# Editing a nanobody against the phosphocarrier protein HPr

The starting design is a nanobody modelled against a largely helical face of HPr, a phosphocarrier protein of the phosphotransferase system in Bacillota. All structures and binding outcomes here are computed, and none is measured in an assay.

Target sequence: MIQFTYTIQDPQGIHARPAGMLVKEAAKFQSKCSVAGNGKTGDLKRIFSLMGMGIKAGMELTVSVEGPDEKEAAAALEAFLKANL

Starting design: EVQLVESGGGLVQPGGSLRLSCAASGRIFSTSDMAWFRQAPGQEREFVAGIDNEYGETLYADSVRGRFTNSRDNSKNTLYLQMNSLRAEDTAVYYCAAEVPYRSPETGGYLTLVYWGQGTLVTVSS

Predicted structure:
């Protein structure tokens, strides 16, 4: 299992467009991708789960990745967050 | 094959109530997380409320928490959104949506496909 944290920079937080893109990125990988933030947990492969968390700008996320491709998935998700959120 | 049909929208005064319904195919209803979204003119669709397929656990946007209740009736394959204490800012087209799990044969990972209803207009105006 690999964990990392990231603080959301987008002034609108995780809104519909970047949420959809993030979920598509996570869906490329077999590993389980979960996220904690705003006092809630969510699944990075389920857009309703992610959007229901209500993540806003400046909130810190903890991303957890566990599976056969966890190294690749964690790297891709962290790069995505840095580039887009 | 995949059908989501919303109903129950209309014109209502501030402080009033409406109940939206979303009729779904039984396969969607039994296998999918479901949610309500809304879209005001010139804005993105906004998450309103979700309901988990397995346990019926509900999630709410902060803007509607305490005023809206999301529920399901498995015997009718229908999702409901009870909207109380309505405000002008709740004016939007409300969409029922289903998130259907799909396992990728190429990667072995899970994907989801999102299906949308056609929407039902809710107008809150004095």
């Amino acid at each position: 299992m690999i964990q990392f944290t990231y603080t959301i920079q987008d002034p609108q937080g995780i809104h519909a467009r970047p949420a959809g893109m993030l979920v598509k990125e996570a869906a490329k990988f077999q590993s389980k991708c979960s996220v904690a933030g705003n006092g809630k947990t969510g699944d990075l492969k389920r857009i309703f789960s992610l959007m229901g968390m209500g993540i806003k700008a400046g909130m810190e996320l903890t991303v957890s990745v566990e599976g056969p491709d966890e190294k690749e998935a964690a790297a891709a998700l962290e790069a995505f967050l840095k580039a887009n959120l | 094959e995949v059908q989501l049909v919303e109903s129950g929208g209309g014109l209502v005064q501030p402080g009033g109530s409406l109940r939206l319904s979303c009729a779904a195919s039984g396969r969607i209803f039994s296998t999918s997380d479901m949610a309500w979204f809304r879209q005001a003119p010139g804005q993105e669709r906004e998450f309103v409320a979700g309901i988990d397929n397995e346990y019926g656990e509900t999630l709410y946007a902060d803007s509607v928490r305490g005023r809206f209740t999301n529920s399901r009736d498995n015997s009718k394959n229908t999702l409901y959104l009870q909207m109380n204490s309505l405000r002008a800012e709740d004016t939007a087209v409300y969409y029922c949506a289903a998130e259907v799990p799909y396992r990728s044969p190429e990667t072995g990972g899970y994907l989801t496909l999102v299906y949308w209803g056609q929407g039902t207009l809710v107008t809150v105006s004095s």

Numbering runs sequentially along each chain, without an antibody scheme. Target residues are marked HPr, and all others belong to the nanobody.

A35, F37, A97, E99 and V114 surround HPr F48, and E99 also hydrogen-bonds to the backbone of HPr I47 and F48. F37 and F47 lie against HPr M51. D33 and D52 form salt bridges with HPr R46, while E44 hydrogen-bonds to HPr H15.

## 1. M34R/A35I

What do an arginine and an isoleucine do in CDR1?

Result: M34R/A35I is predicted to be deleterious, so the starting design remains the parent sequence. Originally A35 rests against HPr F48, which M34 only grazes. The variant cannot be placed reliably, so crowding by the larger side chains is only a possible explanation.

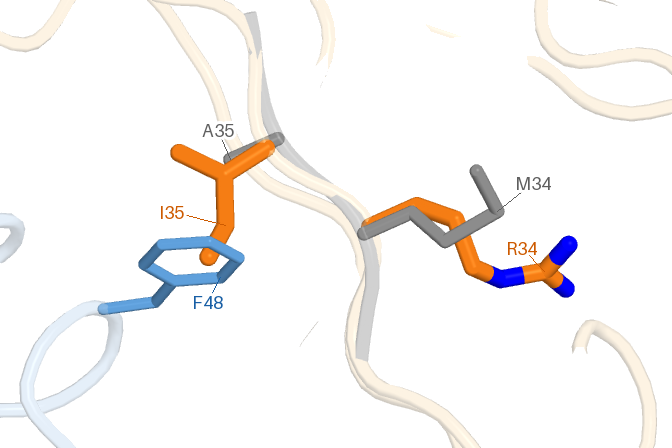
A35I and M34R near HPr F48, with the variant laid onto the earlier pose, old side chains in gray, new ones in orange and target residues in blue. The close-ups each come from a single predicted structure, whose polar contacts are dashed; the discussion ignores those that don't recur across predictions.

## 2. A35K/G109P

How does lysine at position 35 fare alongside a CDR3 proline?

Result: A35K/G109P is less likely to bind, by the model, and is dropped. G109 only skims HPr F29 and Q30, whereas A35 sits against HPr F48. No dependable pose emerges. A long, charged lysine plausibly fits poorly beside that ring, though the proline may also contribute.

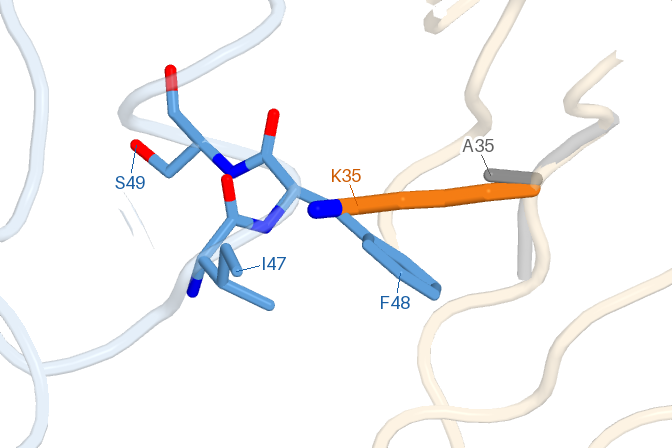
A35K laid onto the earlier pose, with HPr I47, F48 and S49.

## 3. E99L/L111I/V114Y

What follows from changing three CDR3 contact residues?

Result: E99L/L111I/V114Y is predicted to be deleterious and is set aside. In the parent sequence, L111 meets HPr A27, and E99 and V114 flank HPr F48. The new pose is uncertain, but a leucine side chain cannot hydrogen-bond to the target backbone, and tyrosine may overfill the valine's space.

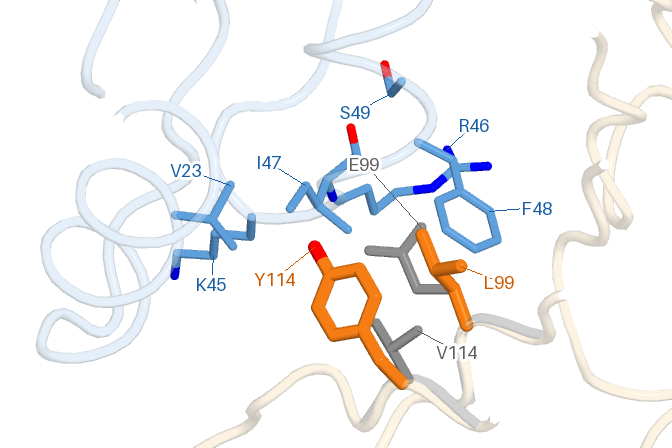
E99L and V114Y laid onto the earlier pose, with HPr V23 and K45 through S49.

## 4. G109L/T112P

How do leucine and proline behave late in CDR3?

Result: G109L/T112P is predicted to be beneficial and becomes the parent sequence. Both old residues make only glancing contact. Now L109 lies against HPr K28, and P112 against HPr V23 and I47. Added nonpolar packing probably helps, and proline may steady the loop, but neither edit is tested alone.

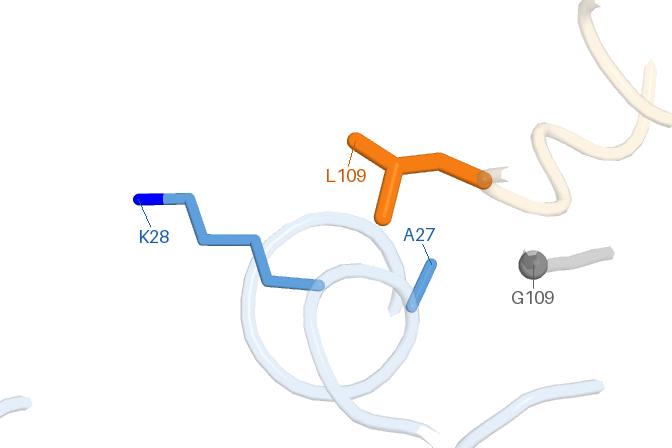
G109L with HPr A27 and K28, the old binder laid onto the new pose.

## 5. P101L

What happens when a CDR3 proline becomes leucine?

Result: P101L is more likely to bind, by the model, and is carried forward. P101 has no consistent partner, whereas L101 reaches HPr R46. Leucine can pack along the hydrocarbon part of an arginine, although removing proline's backbone constraint could also matter.

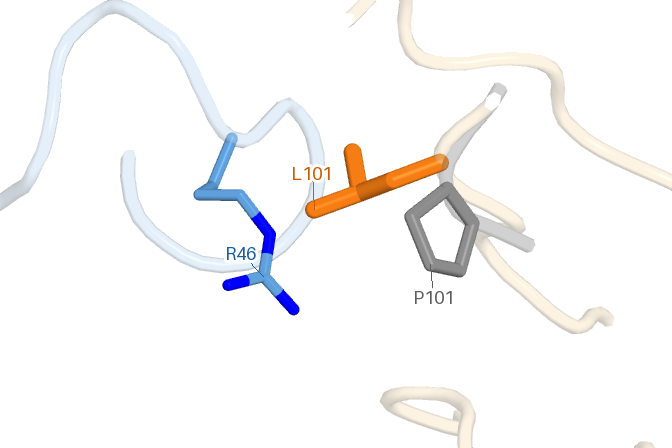
P101L beside HPr R46.

## 6. Y110L

Does exchanging an aromatic ring for leucine matter here?

Result: Y110L is predicted to be neutral and is not kept. Either side chain only brushes HPr A27, suggesting that the ring adds little. L111 gains packing with HPr A27 and P112 with HPr V23, without evident benefit.

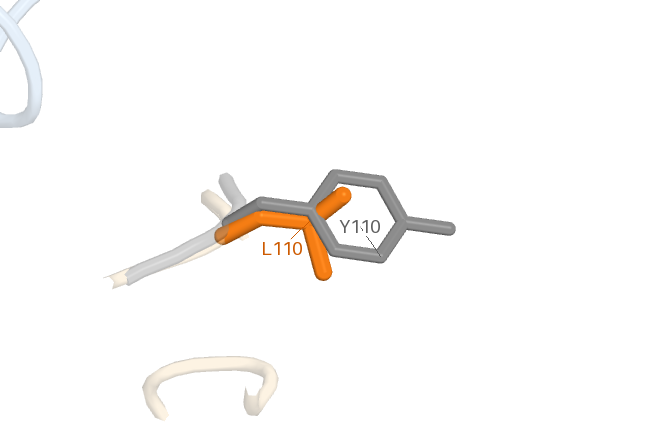
Y110L, with no target residue close enough to draw.

## 7. Y55N/E57K/S104N

What comes of editing loop positions away from the contact surface?

Result: Y55N/E57K/S104N is predicted to be beneficial and gives the next parent sequence. None of these positions touches HPr steadily, before or after. Elsewhere, D52 recovers a salt bridge to HPr R46 that had lapsed, and L101 loses its packing there. The contacts do not clearly explain the gain.

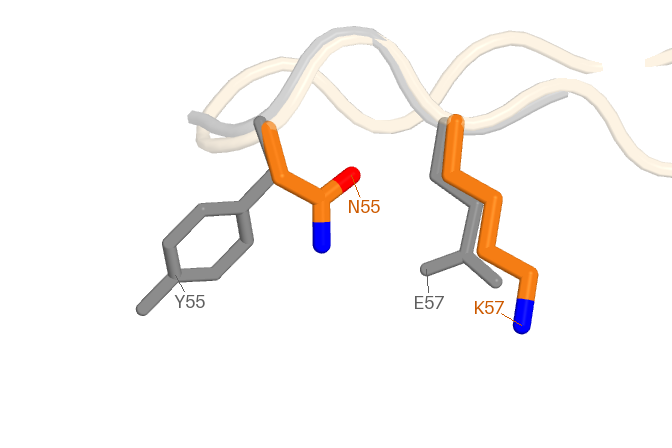
Y55N and E57K, with no target residue near enough to show.

## 8. E54N/A97Y/L101M

How does tyrosine at position 97 fare with two other loop edits?

Result: E54N/A97Y/L101M is predicted to be strongly deleterious and is discarded. In the parent sequence, E54 and L101 lightly touch HPr R46 and K45, respectively, while A97 sits against HPr F48. The variant has no trustworthy pose. Tyrosine may take the room that HPr F48 needs, though its effect is not isolated.

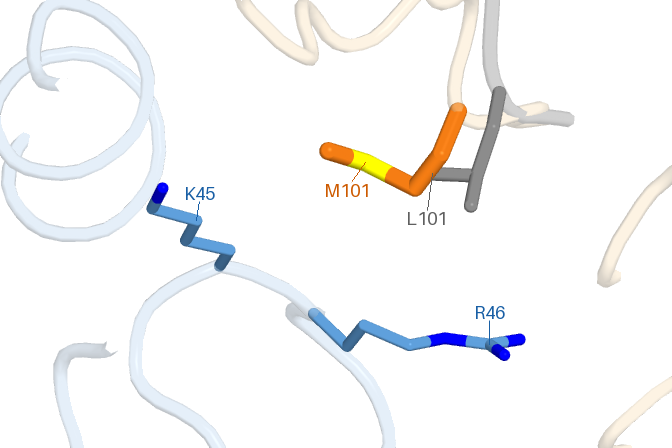
L101M with HPr K45 and R46.

## 9. S32A/N53A/L111E

What do two alanines and a glutamate change?

Result: S32A/N53A/L111E is about as likely to bind, by the model, so the parent sequence stays. Positions 32 and 53 still lack stable contacts, and position 111 trades a faint touch on HPr K24 for one on HPr A27. L101 returns to HPr R46.

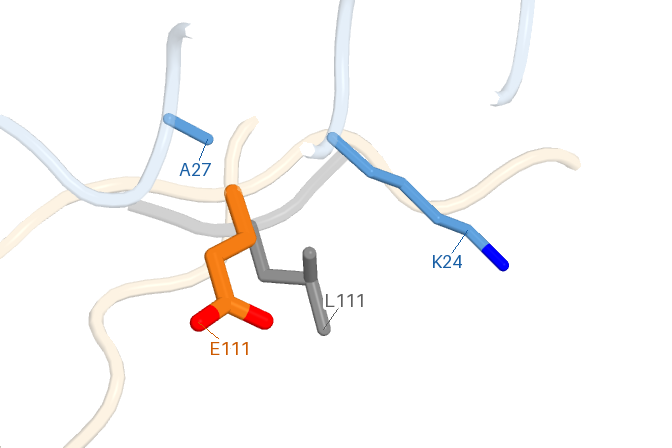
L111E with HPr K24 and A27.

## 10. M34I/D52E/P112Y

What if a longer acid and a tyrosine accompany an isoleucine?

Result: M34I/D52E/P112Y is predicted to be deleterious and is rejected. Position 34 still grazes HPr F48. E52 lacks the salt bridge to HPr R46, though E99 gains one. Y112 meets HPr R46, whereas P112 met HPr I47. Packing also disappears between E99 and HPr I47, L59 and HPr G52, and L109 and HPr F29. These nonpolar losses may explain the decline.

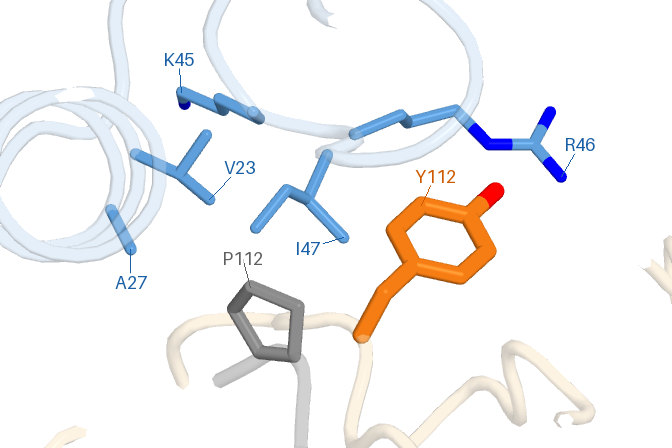
P112Y with HPr V23, A27, K45, R46 and I47.

## 11. D52S

What happens when position 52 loses its charge?

Result: D52S is predicted to be neutral and is not adopted. Its salt bridge to HPr R46 disappears, as does E44's packing with HPr A16, while L101 settles against HPr R46 and L111 against HPr K24. The bridge appears dispensable, perhaps because D33 also pairs with that arginine.

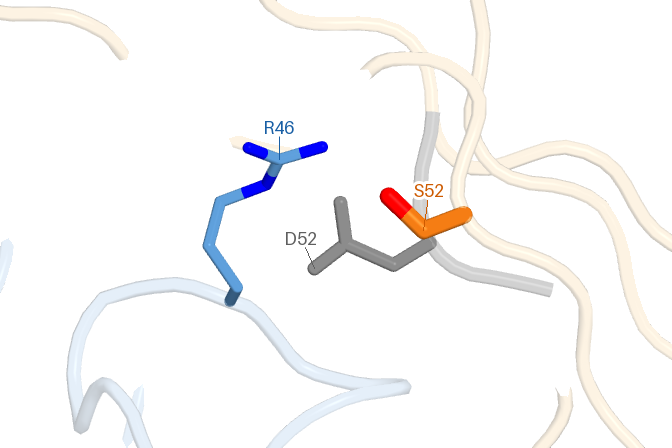
D52S beside HPr R46.

## 12. N53A/L113Y

How does shrinking one side chain and enlarging another play out?

Result: N53A/L113Y leaves predicted binding about level, and the parent sequence stands. Neither old residue has a steady target partner. A53 just reaches HPr R46 and Y113 finds no lasting contact, consistent with peripheral roles.

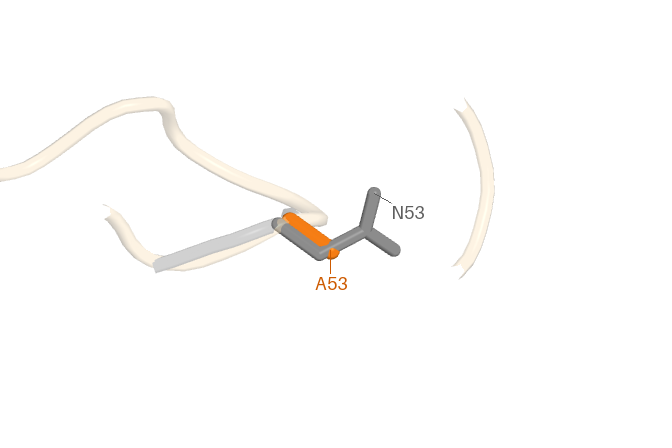
N53A, with no target residue close enough to draw.

## 13. D52S/L111E

What if one acid is removed and another added?

Result: D52S/L111E is predicted to be neutral and is left behind. S52 gives up the bridge to HPr R46, and E111 skims HPr A27. E99 gains a salt bridge and L101 gains packing with HPr R46, possibly compensating. E44 swaps packing for a backbone hydrogen bond at HPr A16, and L109 leaves HPr K28.

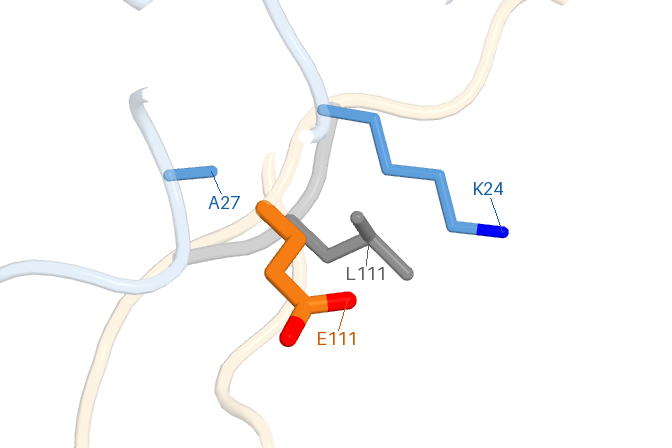
L111E near HPr K24 and A27.

## 14. L109F/Y110G

How does CDR3 respond to adjacent phenylalanine and glycine?

Result: L109F/Y110G is less likely to bind, by the model, and is dropped. L109 spans HPr K28, F29 and Q30, but F109 keeps only the latter two. Position 110 still brushes HPr A27. Farther away, E44 loses its contacts with HPr A16 and R17, and L59 with HPr G52. The rigid ring or a glycine-loosened loop may shift the binder.

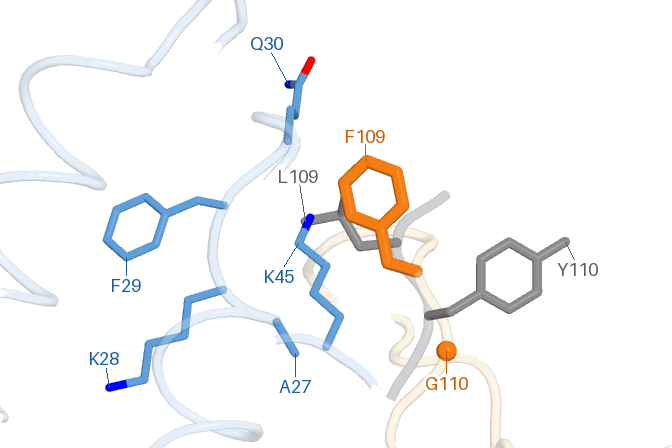
L109F and Y110G with HPr A27 through Q30 and K45.

## 15. L111E

What does this glutamate do alone?

Result: L111E is predicted to be neutral and is not retained. A marginal contact moves from HPr K24 to HPr A27. No salt bridge forms with the lysine, so the added charge seems to offer little.

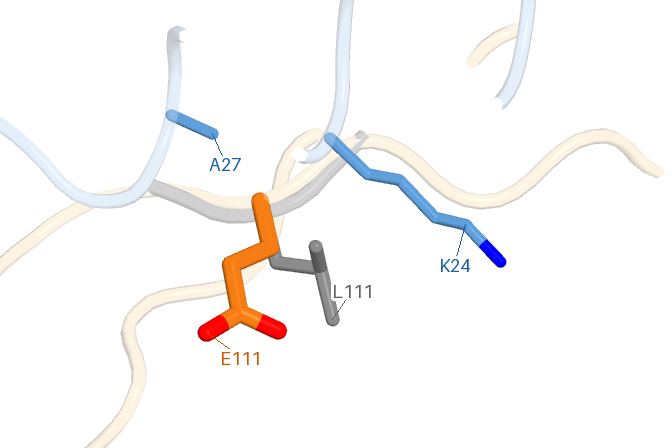
L111E alongside HPr K24 and A27.

## 16. T31I

Does a more hydrophobic CDR1 residue make a difference?

Result: With T31I, predicted binding is essentially unchanged, and the parent sequence stays. Neither side chain engages HPr consistently. L101 again meets HPr R46, without a clear advantage.

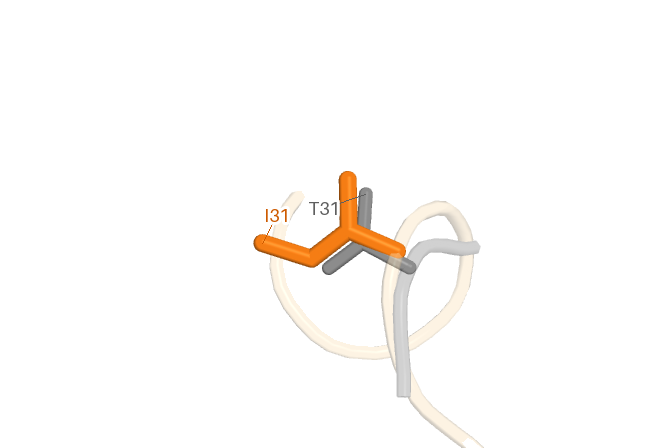
T31I, with no target residue near enough to show.

## 17. S32A/D52S/N53A

What happens when three polar side chains shrink together?

Result: S32A/D52S/N53A is predicted to be neutral and is not carried forward. Positions 32 and 53 remain without steady partners, and position 52 loses its bridge to HPr R46. E44 loses packing with HPr A16 and a backbone hydrogen bond to HPr R17, apparently at little cost.

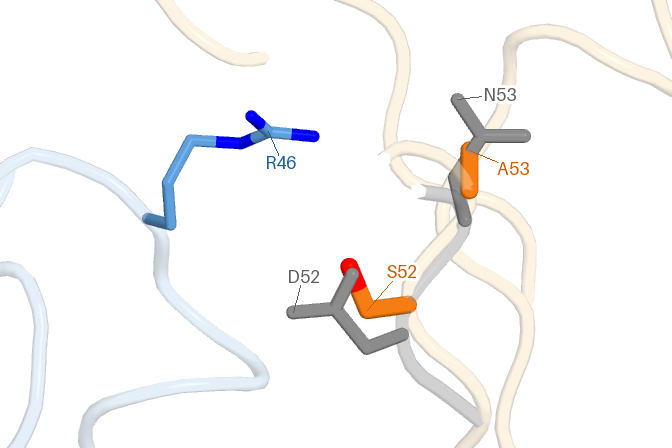
D52S and N53A with HPr R46.

## The final design and what HPr favors

The best design carries Y55N/E57K/P101L/S104N/G109L/T112P. By the model, it is far more likely to bind than the start, and its interface is predicted with moderate confidence.

Final sequence: EVQLVESGGGLVQPGGSLRLSCAASGRIFSTSDMAWFRQAPGQEREFVAGIDNENGKTLYADSVRGRFTNSRDNSKNTLYLQMNSLRAEDTAVYYCAAEVLYRNPETGLYLPLVYWGQGTLVTVSS

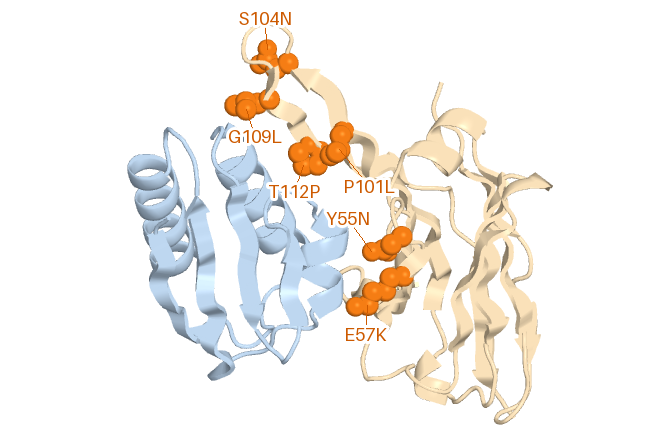
The final complex, with HPr in pale blue, the nanobody in pale orange and side chains that differ from the start as orange spheres.

The predictions favor a snug pocket for HPr F48, built from small A35 and A97, nonpolar F37 and V114, and E99 bonding to the target backbone. F47 and L59 extend the packing over HPr M51 and G52, acidic D33 pairs with HPr R46, and E44 hydrogen-bonds to HPr H15. In CDR3, they favor L109 along HPr K28 to Q30 together with P112 against HPr I47. Leucine is also preferred to proline at 101, although its contact comes and goes.

The D52 salt bridge appears optional, and the edits tried at 31, 32, 53 and 113, like L111E, change little. The predictions argue against bulky or charged residues at 35, bulk at 97, replacing E99 and V114 together, and aromatic rings at 109 or 112. Each of these cautions is inferred from variants carrying several edits.